The starting design was a helical minibinder of 81 residues, modelled against a lipocalin from ticks of the subfamily Rhipicephalinae.

Target sequence: MLKEAYATLICAVLASICDATVTFETYNVSRFMNTTSPIWTYISTDPHVYYKCKVDTVEEITETYVYFNRTYEDTKSAQVTEQLEGTFEKGNSSVMRVGDRGLVREYVEDLLFSSSDYRCGVFAVKYPGTTEWYDLRFKGTNGTGRPQDTCLEYFGSKKGVRHFIYGAECKTPK

Starting binder sequence: RLRELMRRARESKRPLTPDERYDALEKAAKYPDAISEDTLAALYILYLERGGDPDAFDDVETPEELVEALFEYFFERARAQ

In silico complex, binder last:
Amino acid sequence: MLKEAYATLICAVLASICDATVTFETYNVSRFMNTTSPIWTYISTDPHVYYKCKVDTVEEITETYVYFNRTYEDTKSAQVTEQLEGTFEKGNSSVMRVGDRGLVREYVEDLLFSSSDYRCGVFAVKYPGTTEWYDLRFKGTNGTGRPQDTCLEYFGSKKGVRHFIYGAECKTPK
Amino acid sequence: RLRELMRRARESKRPLTPDERYDALEKAAKYPDAISEDTLAALYILYLERGGDPDAFDDVETPEELVEALFEYFFERARAQ
């Protein structure tokens, strides 16, 4: 038999070969969230753009959920913190459903692309009844970090009015 | 005018430094509809450095359309990594 039969078997078992001509849509959002590093939003197409320094800090993560805090500064430089829970969707590794802890998950964050080391990625954020927006997020280290080029390349292909969220003035919340 | 920008970038064909590449990508990703000629030229030079066909965009009429086409090229290569 021909190479076709082995490729079919590998797709049935490992999936990676039969996806060779398709985008790798199944980035792993739990792997992205599995970090002690702050996760900054660098650029966003969020139409509600009157904030800056949006950062997620993970408190607890398991195979099924993540507890994280999302902090940002509003237009008056007042700090806002949301205590969030993401539930990892079984059978779709790129998707987590997000909401206030202990409440119904109101919206979806979908990891569309990640660098190979999972230190930056592009998320689609979708609330029910709205047009989704895109965040370029990255794991910062000392206030001067920036996402790898590959995430800028991916983000540049997405439509929407873009806003710079991160800058050198942004500080990890304590 | 766009063809002239691409022609001049092709003829000058000096390599971008890593900082120049990042700056062009960042500005183009942030401001595709208000991109400066210098940034667009740098982005096109990056395209050529990555093996892009210099004649692929003869039909492109606006700077924003060129930015979109260049990011589509970069997107495909980013996924190949």
């Amino acid at each position: 038999m021909l190479k076709e039969a082995y490729a079919t078997l590998i797709c049935a078992v490992l999936a990676s070969i039969c996806d060779a001509t398709v985008t790798f849509e199944t980035y792993n959002v739990s792997r992205f969230m599995n970090t002690t590093s702050p996760i900054w939003t660098y650029i966003s197409t969020d139409p509600h753009v009157y904030y800056k320094c949006k950062v997620d800090t993970v408190e607890e993560i398991t195979e099924t959920y993540v507890y994280f805090n999302r902090t940002y500064e509003d237009t008056k430089s007042a700090q806002v913190t949301e205590q969030l829970e993401g539930t990892f969707e079984k059978g779709n590794s790129s998707v987590m459903r997000v909401g206030d802890r202990g409440l119904v998950r109101e919206y979806v964050e979908d990891l569309l692309f990640s660098s190979s080391d999972y230190r930056c990625g592009v998320f689609a954020v979708k609330y029910p009844g709205t047009t989704e927006w895109y965040d370029l997020r990255f794991k910062g280290t000392n206030g001067t970090g920036r996402p790898q080029d590959t995430c800028l390349e991916y983000f540049g292909s997405k439509k929407g009015v873009r806003h710079f969220i991160y800058g050198a003035e942004c500080k990890t919340p304590k | 005018r766009l063809r002239e920008l691409m022609r001049r970038a092709r003829e000058s064909k000096r390599p971008l430094t890593p900082d120049e590449r990042y700056d062009a990508l960042e500005k183009a990703a942030k401001y595709p509809d208000a991109i400066s000629e210098d940034t667009l030229a740098a982005l096109y030079i990056l395209y050529l450095e990555r093996g892009g066909d210099p004649d692929a965009f003869d039909d492109v009429e606006t700077p924003e359309e060129l930015v979109e086409a260049l990011f589509e090229y970069f997107f495909e290569r980013a996924r190949a990594q």

The binder lay across the target helix spanning Asp149 to Ser157. From its second helix, Tyr22 rested against target Arg146, Asp149 and Leu152 and hydrogen-bonded to the Pro147 backbone. Binder Asp19 paired with target Arg146, Glu26 hydrogen-bonded to target Tyr42, and Lys30 lay along the target's Arg162–Phe164 loop. The third helix supplied Arg50, which formed a salt bridge with target Glu153. From the fourth, Phe71, Phe74, Phe75 and Ala78 covered target Glu153, Tyr154, Gly156, Ser157 and Phe113. All structures and outcomes here were computed, and none was measured in an experiment.

The first variant, Glu26→Asn with Phe71→Tyr, was a poorer predicted binder than the start. Glu26 had bonded to target Tyr42, and Phe71 had covered target Glu153 and Gly156. The variant could not be placed reliably, so neither the lost charge nor the added hydroxyl could be singled out.

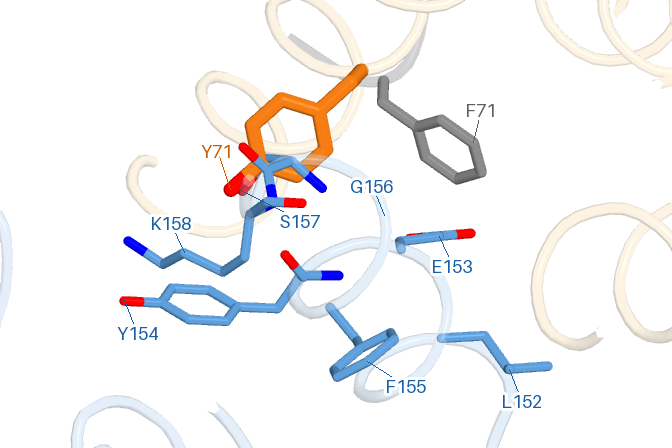
Phe71→Tyr near target Glu153 and Gly156, overlaid on the earlier pose, with the old side chain gray, the new one orange and target residues blue. Dashes in these pictures mark polar contacts in a single prediction; the description keeps to bonds found in a majority of the models.

Tyr22→Glu alone was predicted to destabilize the complex. Its pose was uncertain, but a carboxylate plausibly made a poor substitute for a ring lying against target Leu152 and beside the acidic Asp149.

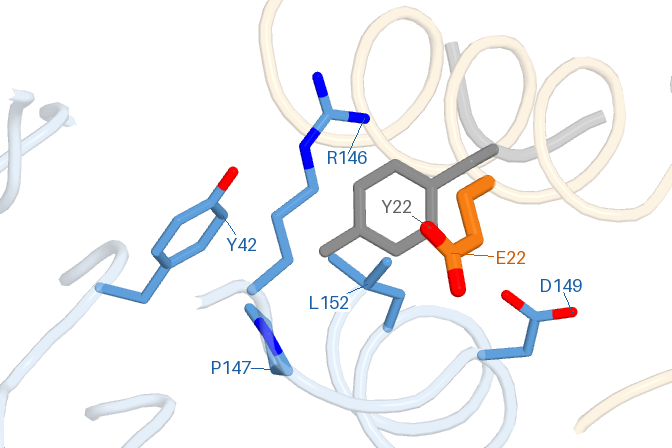
Tyr22→Glu among target Arg146, Pro147, Asp149 and Leu152.

Reversing two charges, Glu26→Lys and Arg50→Glu, also gave a poorer predicted binder. The original side chains had engaged target Tyr42 and Glu153, respectively. No dependable pose emerged to show what their replacements did.

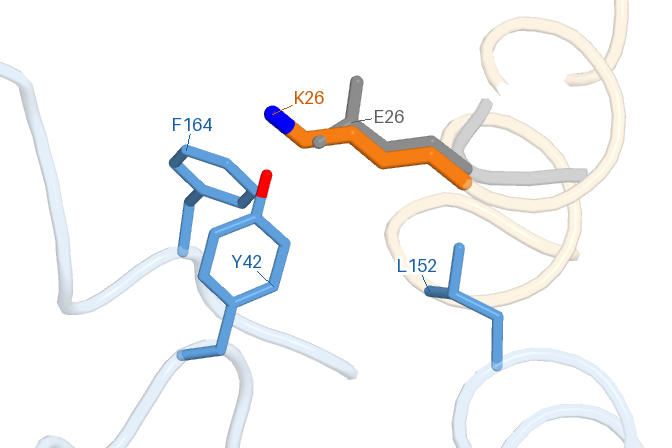
Glu26→Lys near target Tyr42, Leu152 and Phe164, overlaid on the earlier pose.

Pro18→Glu with Arg79→Lys was predicted to stabilize the complex, and this variant became the current lead. Position 18 had no lasting contact with the target before or after. Lys79 grazed target Thr23, Glu25 and Tyr154, where arginine had made no consistent contact, but such light touches hardly explained the gain.

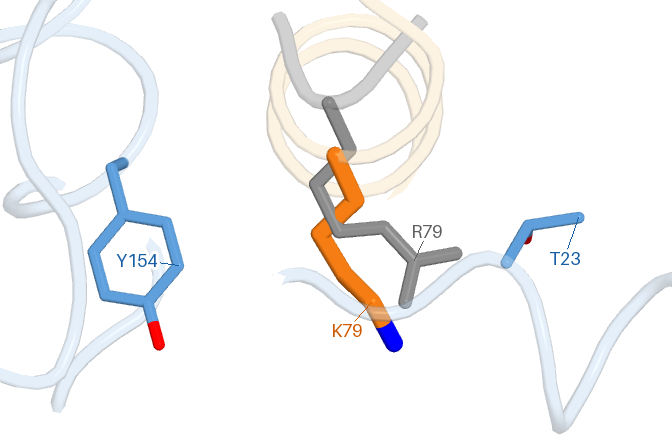
Arg79→Lys beside target Thr23 and Tyr154.

Phe75→Ala produced a much better predicted binder and was carried forward. Phenylalanine had touched target Tyr154 and Ser157, whereas alanine kept only Tyr154. The ring may have been too bulky for this spot, with a methyl group letting the helix settle more comfortably. In this new lead, binder Lys79 lay against target Phe113 and Tyr154.

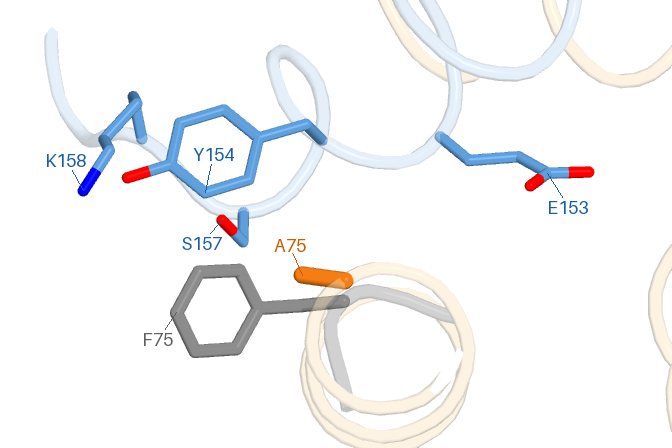
Phe75→Ala facing target Tyr154 and Ser157.

Ala75→Tyr with Lys79→Phe was predicted to destabilize the complex severely. Tyr75 reached target Ser157 again, while Phe79 left target Phe113 and Tyr154 and only brushed Glu25. Binder Ala78 also lost Phe113, and binder Leu25 and Phe71 each gave up a contact. This fitted the idea of crowding at position 75, although the mutation at 79 could have contributed.

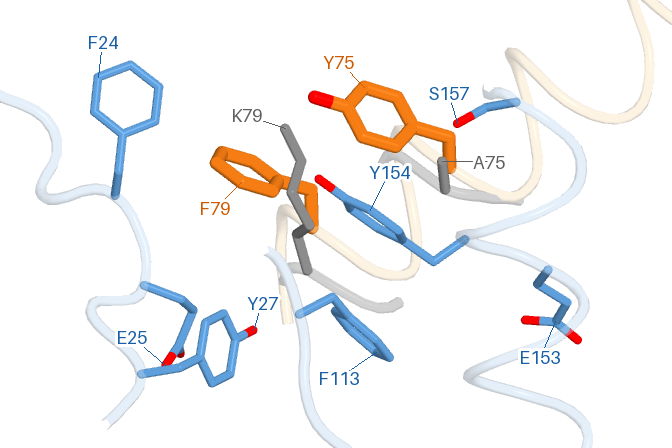
Ala75→Tyr and Lys79→Phe near target Glu25, Phe113, Tyr154 and Ser157.

With Tyr22→Val and Arg50→Glu, the design was a far poorer predicted binder than the current lead. Valine lacked the reach of the ring that had spanned target Arg146 to Leu152, and glutamate could not pair with target Glu153. The pose was unresolved, leaving the share of each mutation unknown.

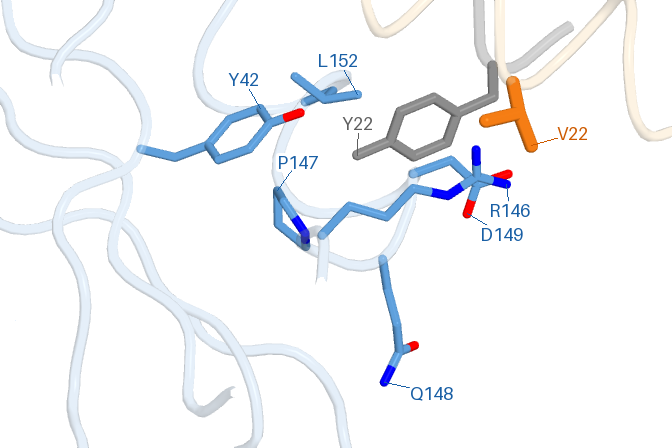
Tyr22→Val near target Arg146, Pro147 and Leu152, overlaid on the earlier pose.

Tyr22→Asp with Ala78→Phe was likewise predicted to be strongly destabilizing, and had no trustworthy pose. It put an acid in place of the ring beside target Asp149 and added bulk where alanine had met target Phe113. Either could have hurt, though the result agreed with that of Tyr22→Glu.

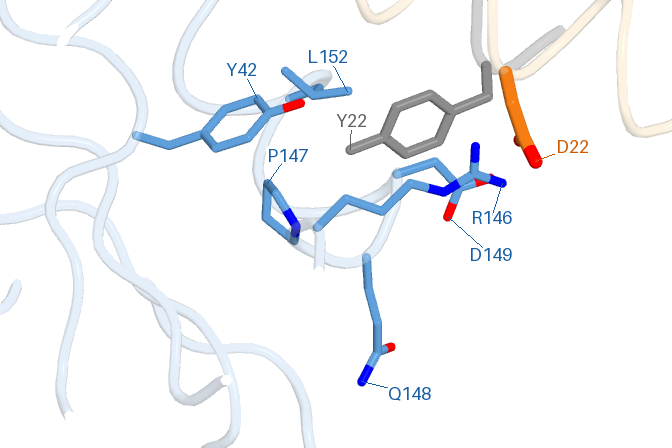
Tyr22→Asp near target Arg146, Asp149 and Leu152, overlaid on the earlier pose.

Arg21→Tyr and Glu26→Leu together made a poorer predicted binder. In the current lead, Arg21 formed a salt bridge with target Asp149, but tyrosine found no stable partner. Leu26 touched target Tyr42 and Leu152 yet could not make the hydrogen bond to Tyr42. The added hydrophobic contact apparently did not repay the polar interactions lost.

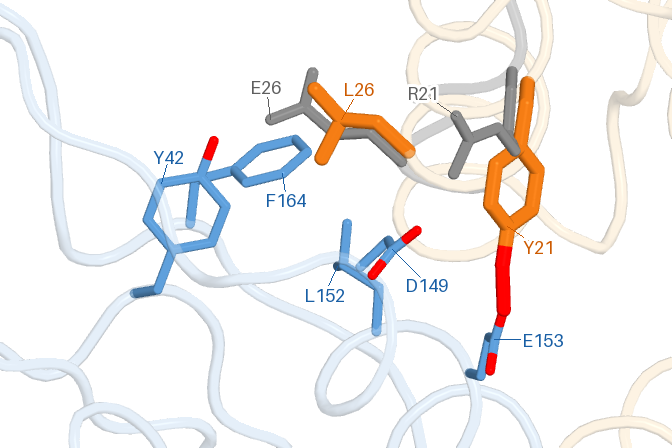
Arg21→Tyr and Glu26→Leu near target Tyr42, Asp149 and Leu152.

A large predicted destabilization followed Ala75→Asn with Ala78→Phe. Asn75 added a hydrogen bond to target Ser157, Phe78 extended from target Phe113 to Glu153 and Tyr154, and binder Arg77 gained a salt bridge to Glu153. However, binder Phe74 lost target Glu153 and Lys79 lost target Tyr154. The larger side chains probably disturbed the seating of the fourth helix.

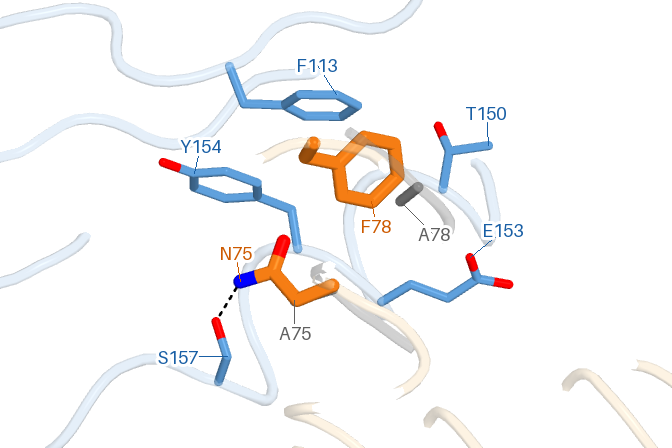
Ala75→Asn and Ala78→Phe near target Phe113, Tyr154 and Ser157, with the old binder overlaid on the new pose.

Phe74→Trp, on its own, was a much poorer predicted binder. Both rings lay against target Glu153, so the contacts did not explain the drop. The larger indole may have been difficult to accommodate.

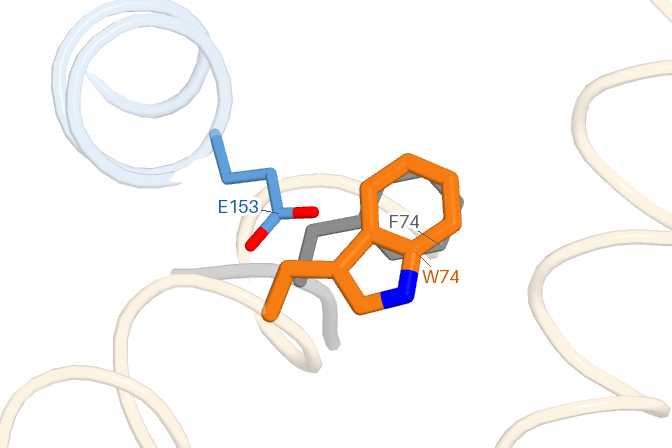
Phe74→Trp beside target Glu153.

Arg50→Asp with Phe74→Asn left predicted binding essentially unchanged, and the current lead was kept. Asp50 made no lasting target contact, while Asn74 stayed against target Glu153. Binder Phe71 lost Glu153, but binder Arg21 and Arg77 both formed salt bridges to it, and Ala29 gained target Leu152. The other arginines may have compensated for Arg50, which cautioned against blaming position 50 for the earlier losses.

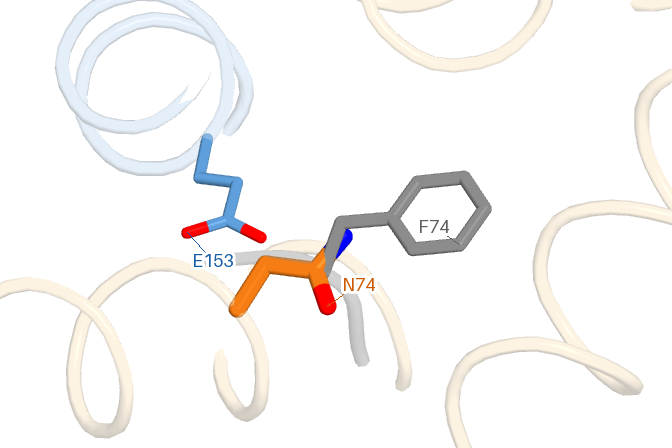
Phe74→Asn beside target Glu153.

The single mutation Glu26→Gln was predicted to destabilize the complex greatly. Glutamine kept the hydrogen bond to target Tyr42 but no longer nestled against that residue, and binder Leu25 gained a contact with target Asp149. Since the two side chains are almost the same shape, the charge probably mattered: a carboxylate generally accepts a stronger hydrogen bond from tyrosine than an amide does.

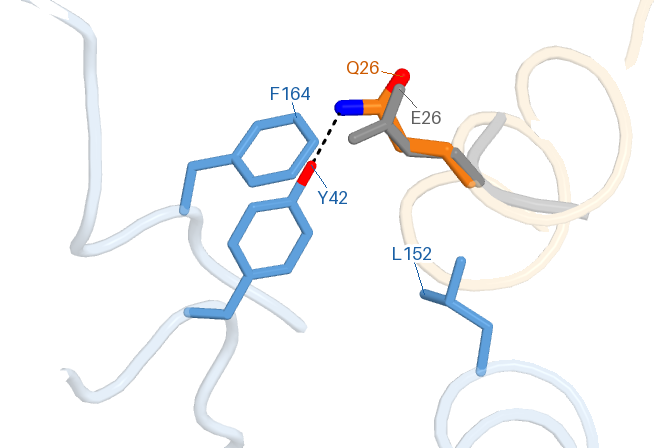
Glu26→Gln near target Tyr42, Leu152 and Phe164.

Glu26→Asp with Phe74→Glu was about as good a predicted binder as the current lead and was not adopted. Like glutamine, Asp26 kept only the hydrogen bond to target Tyr42, but it also kept the charge, supporting a preference for an acid here. Binder Lys30 gained a hydrogen bond and close contact with Tyr42 as well. Glu74 sat against the similarly charged target Glu153, and any repulsion was apparently mild or offset.

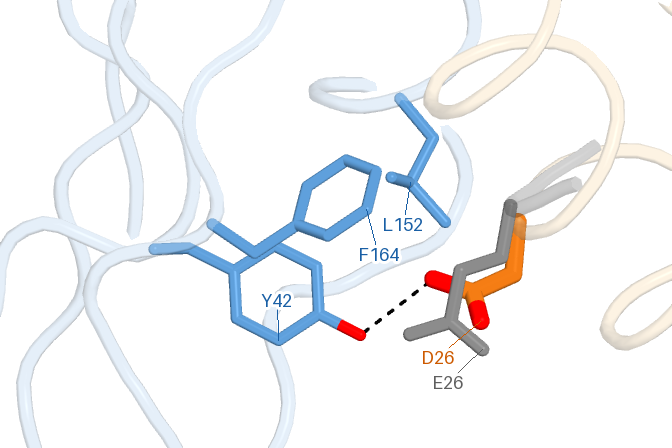
Glu26→Asp near target Tyr42, Leu152 and Phe164.

Arg21→Phe with Lys30→Leu was a far poorer predicted binder. The mutations removed the salt bridge to target Asp149 and replaced the lysine that touched target Phe164. Without a credible pose, the cause remained open, although both variants lacking Arg21 had lost ground.

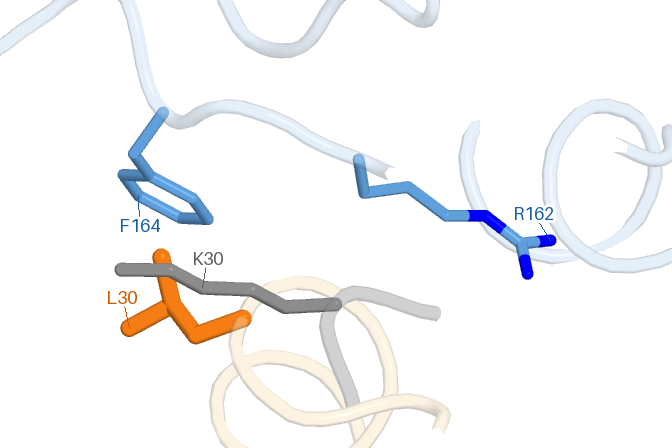
Lys30→Leu near target Arg162 and Phe164, overlaid on the earlier pose.

Tyr22→Phe with Lys30→Ile was predicted to stabilize the complex and became the current lead. Phe22 gave up the hydrogen bond to the target's Pro147 backbone and the contact with Asp149, but lay against target Tyr42, Arg146, Pro147 and Leu152. Where Lys30 had touched only target Phe164, isoleucine also reached Ile43, Arg162 and His163. Binder Leu25 picked up target Asp149, and Pro32 lost target Arg162. Better nonpolar packing was a plausible reason for the gain, though neither mutation was tested alone.

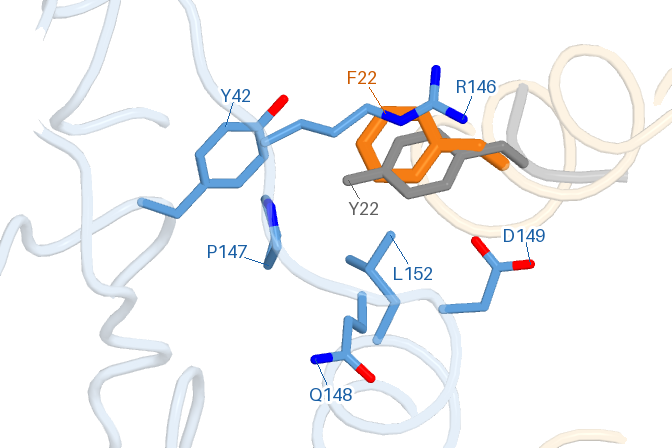
Tyr22→Phe among target Tyr42, Arg146, Pro147 and Leu152.

Glu68→Gln with Phe71→Arg gave a much poorer predicted binder. Gln68 lost the salt bridge that glutamate had made with target Lys159. Phe71 had covered target Glu153, Gly156 and Ser157, whereas arginine hydrogen-bonded to the Gly156 backbone and brought its positive charge near target Arg162. Further along the binder helix, Ala75 shifted from target Tyr154 to Ser157, Ala78 gained Tyr154, and Lys79 lost Phe113. Lost packing and less favorable charges probably both contributed.

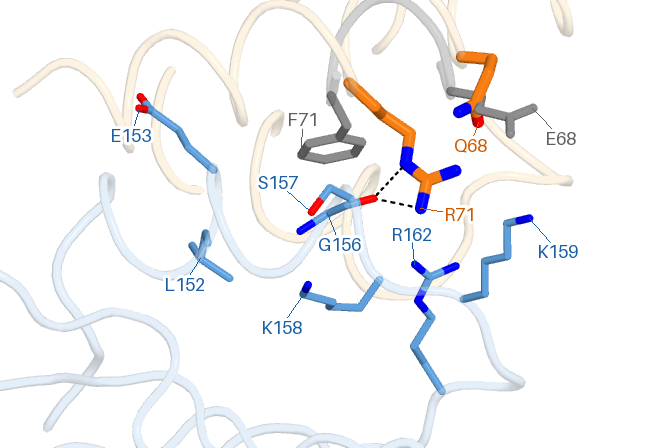
Glu68→Gln and Phe71→Arg near target Gly156, Lys159 and Arg162.

Phe71→Lys with Ala78→Met was predicted to destabilize the complex sharply. Lys71 also gave up the ring's contacts and approached the positive target Arg162. Met78 spread from target Phe113 to Thr150, Glu153 and Tyr154, and binder Arg21 gained contact with target Asp149. Meanwhile, binder Phe74, Ala75 and Lys79 lost target Glu153, Tyr154 and Phe113, respectively. As with phenylalanine, a larger residue at 78 came with losses among its neighbors.

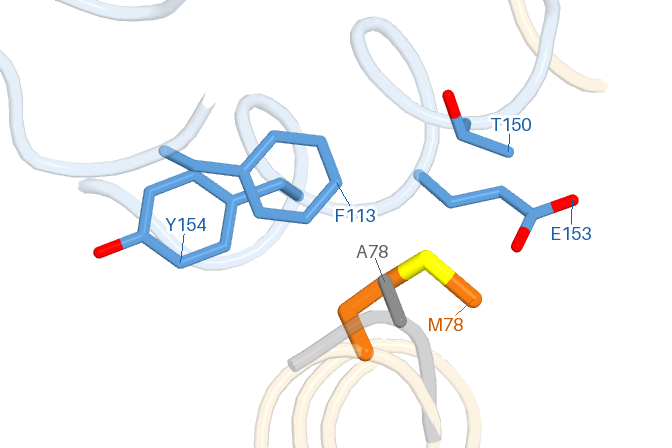
Ala78→Met near target Phe113, Thr150, Glu153 and Tyr154.

The best design overall carried Pro18→Glu, Tyr22→Phe, Lys30→Ile, Phe75→Ala and Arg79→Lys. It was a far better predicted binder than the start, with a confidently modelled interface.

Final binder sequence: RLRELMRRARESKRPLTEDERFDALEKAAIYPDAISEDTLAALYILYLERGGDPDAFDDVETPEELVEALFEYFAERAKAQ

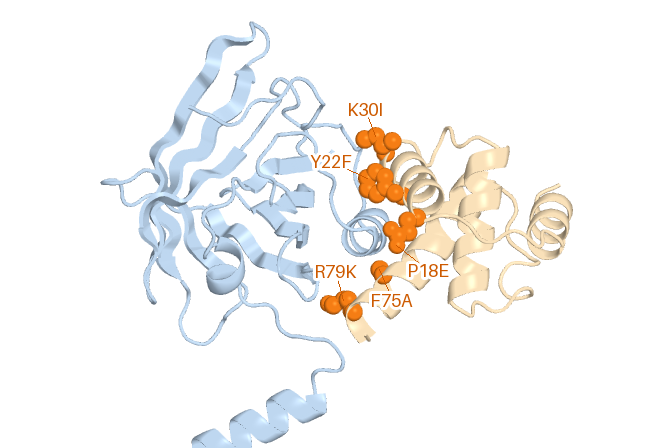
The final complex, with the target pale blue, the binder pale orange and the side chains that differ from the start as orange spheres.

On the binder's second helix, the predictions favored an aromatic ring at 22, against target Arg146, Pro147 and Leu152, with no need for a hydroxyl. They favored an acid at 26 to bond with target Tyr42 and, in combination with Phe22, isoleucine at 30 against target Ile43 and Phe164. On the fourth helix, they favored phenylalanine at 71 over target Gly156, and alanine at 75 and 78 facing target Tyr154 and Phe113, with Lys79 alongside. Binder Asp19, Leu25 and Ala29 contributed contacts but were never varied. Arg21 and Glu68 seemed worth keeping for target Asp149 and Lys159, while Arg50 appeared replaceable when other arginines reached target Glu153.

The predictions disfavored acidic or small residues at 22, loss of the negative charge at 26, positive charge at 71 near target Arg162, tryptophan at 74, and larger side chains at 75 or 78. The evidence was firmest for the single mutations at 22, 26, 74 and 75, and the rest came from paired changes. Overall, the modelled target preferred a closely seated binder with a few well-placed rings and charges to one that added contacts through bulk.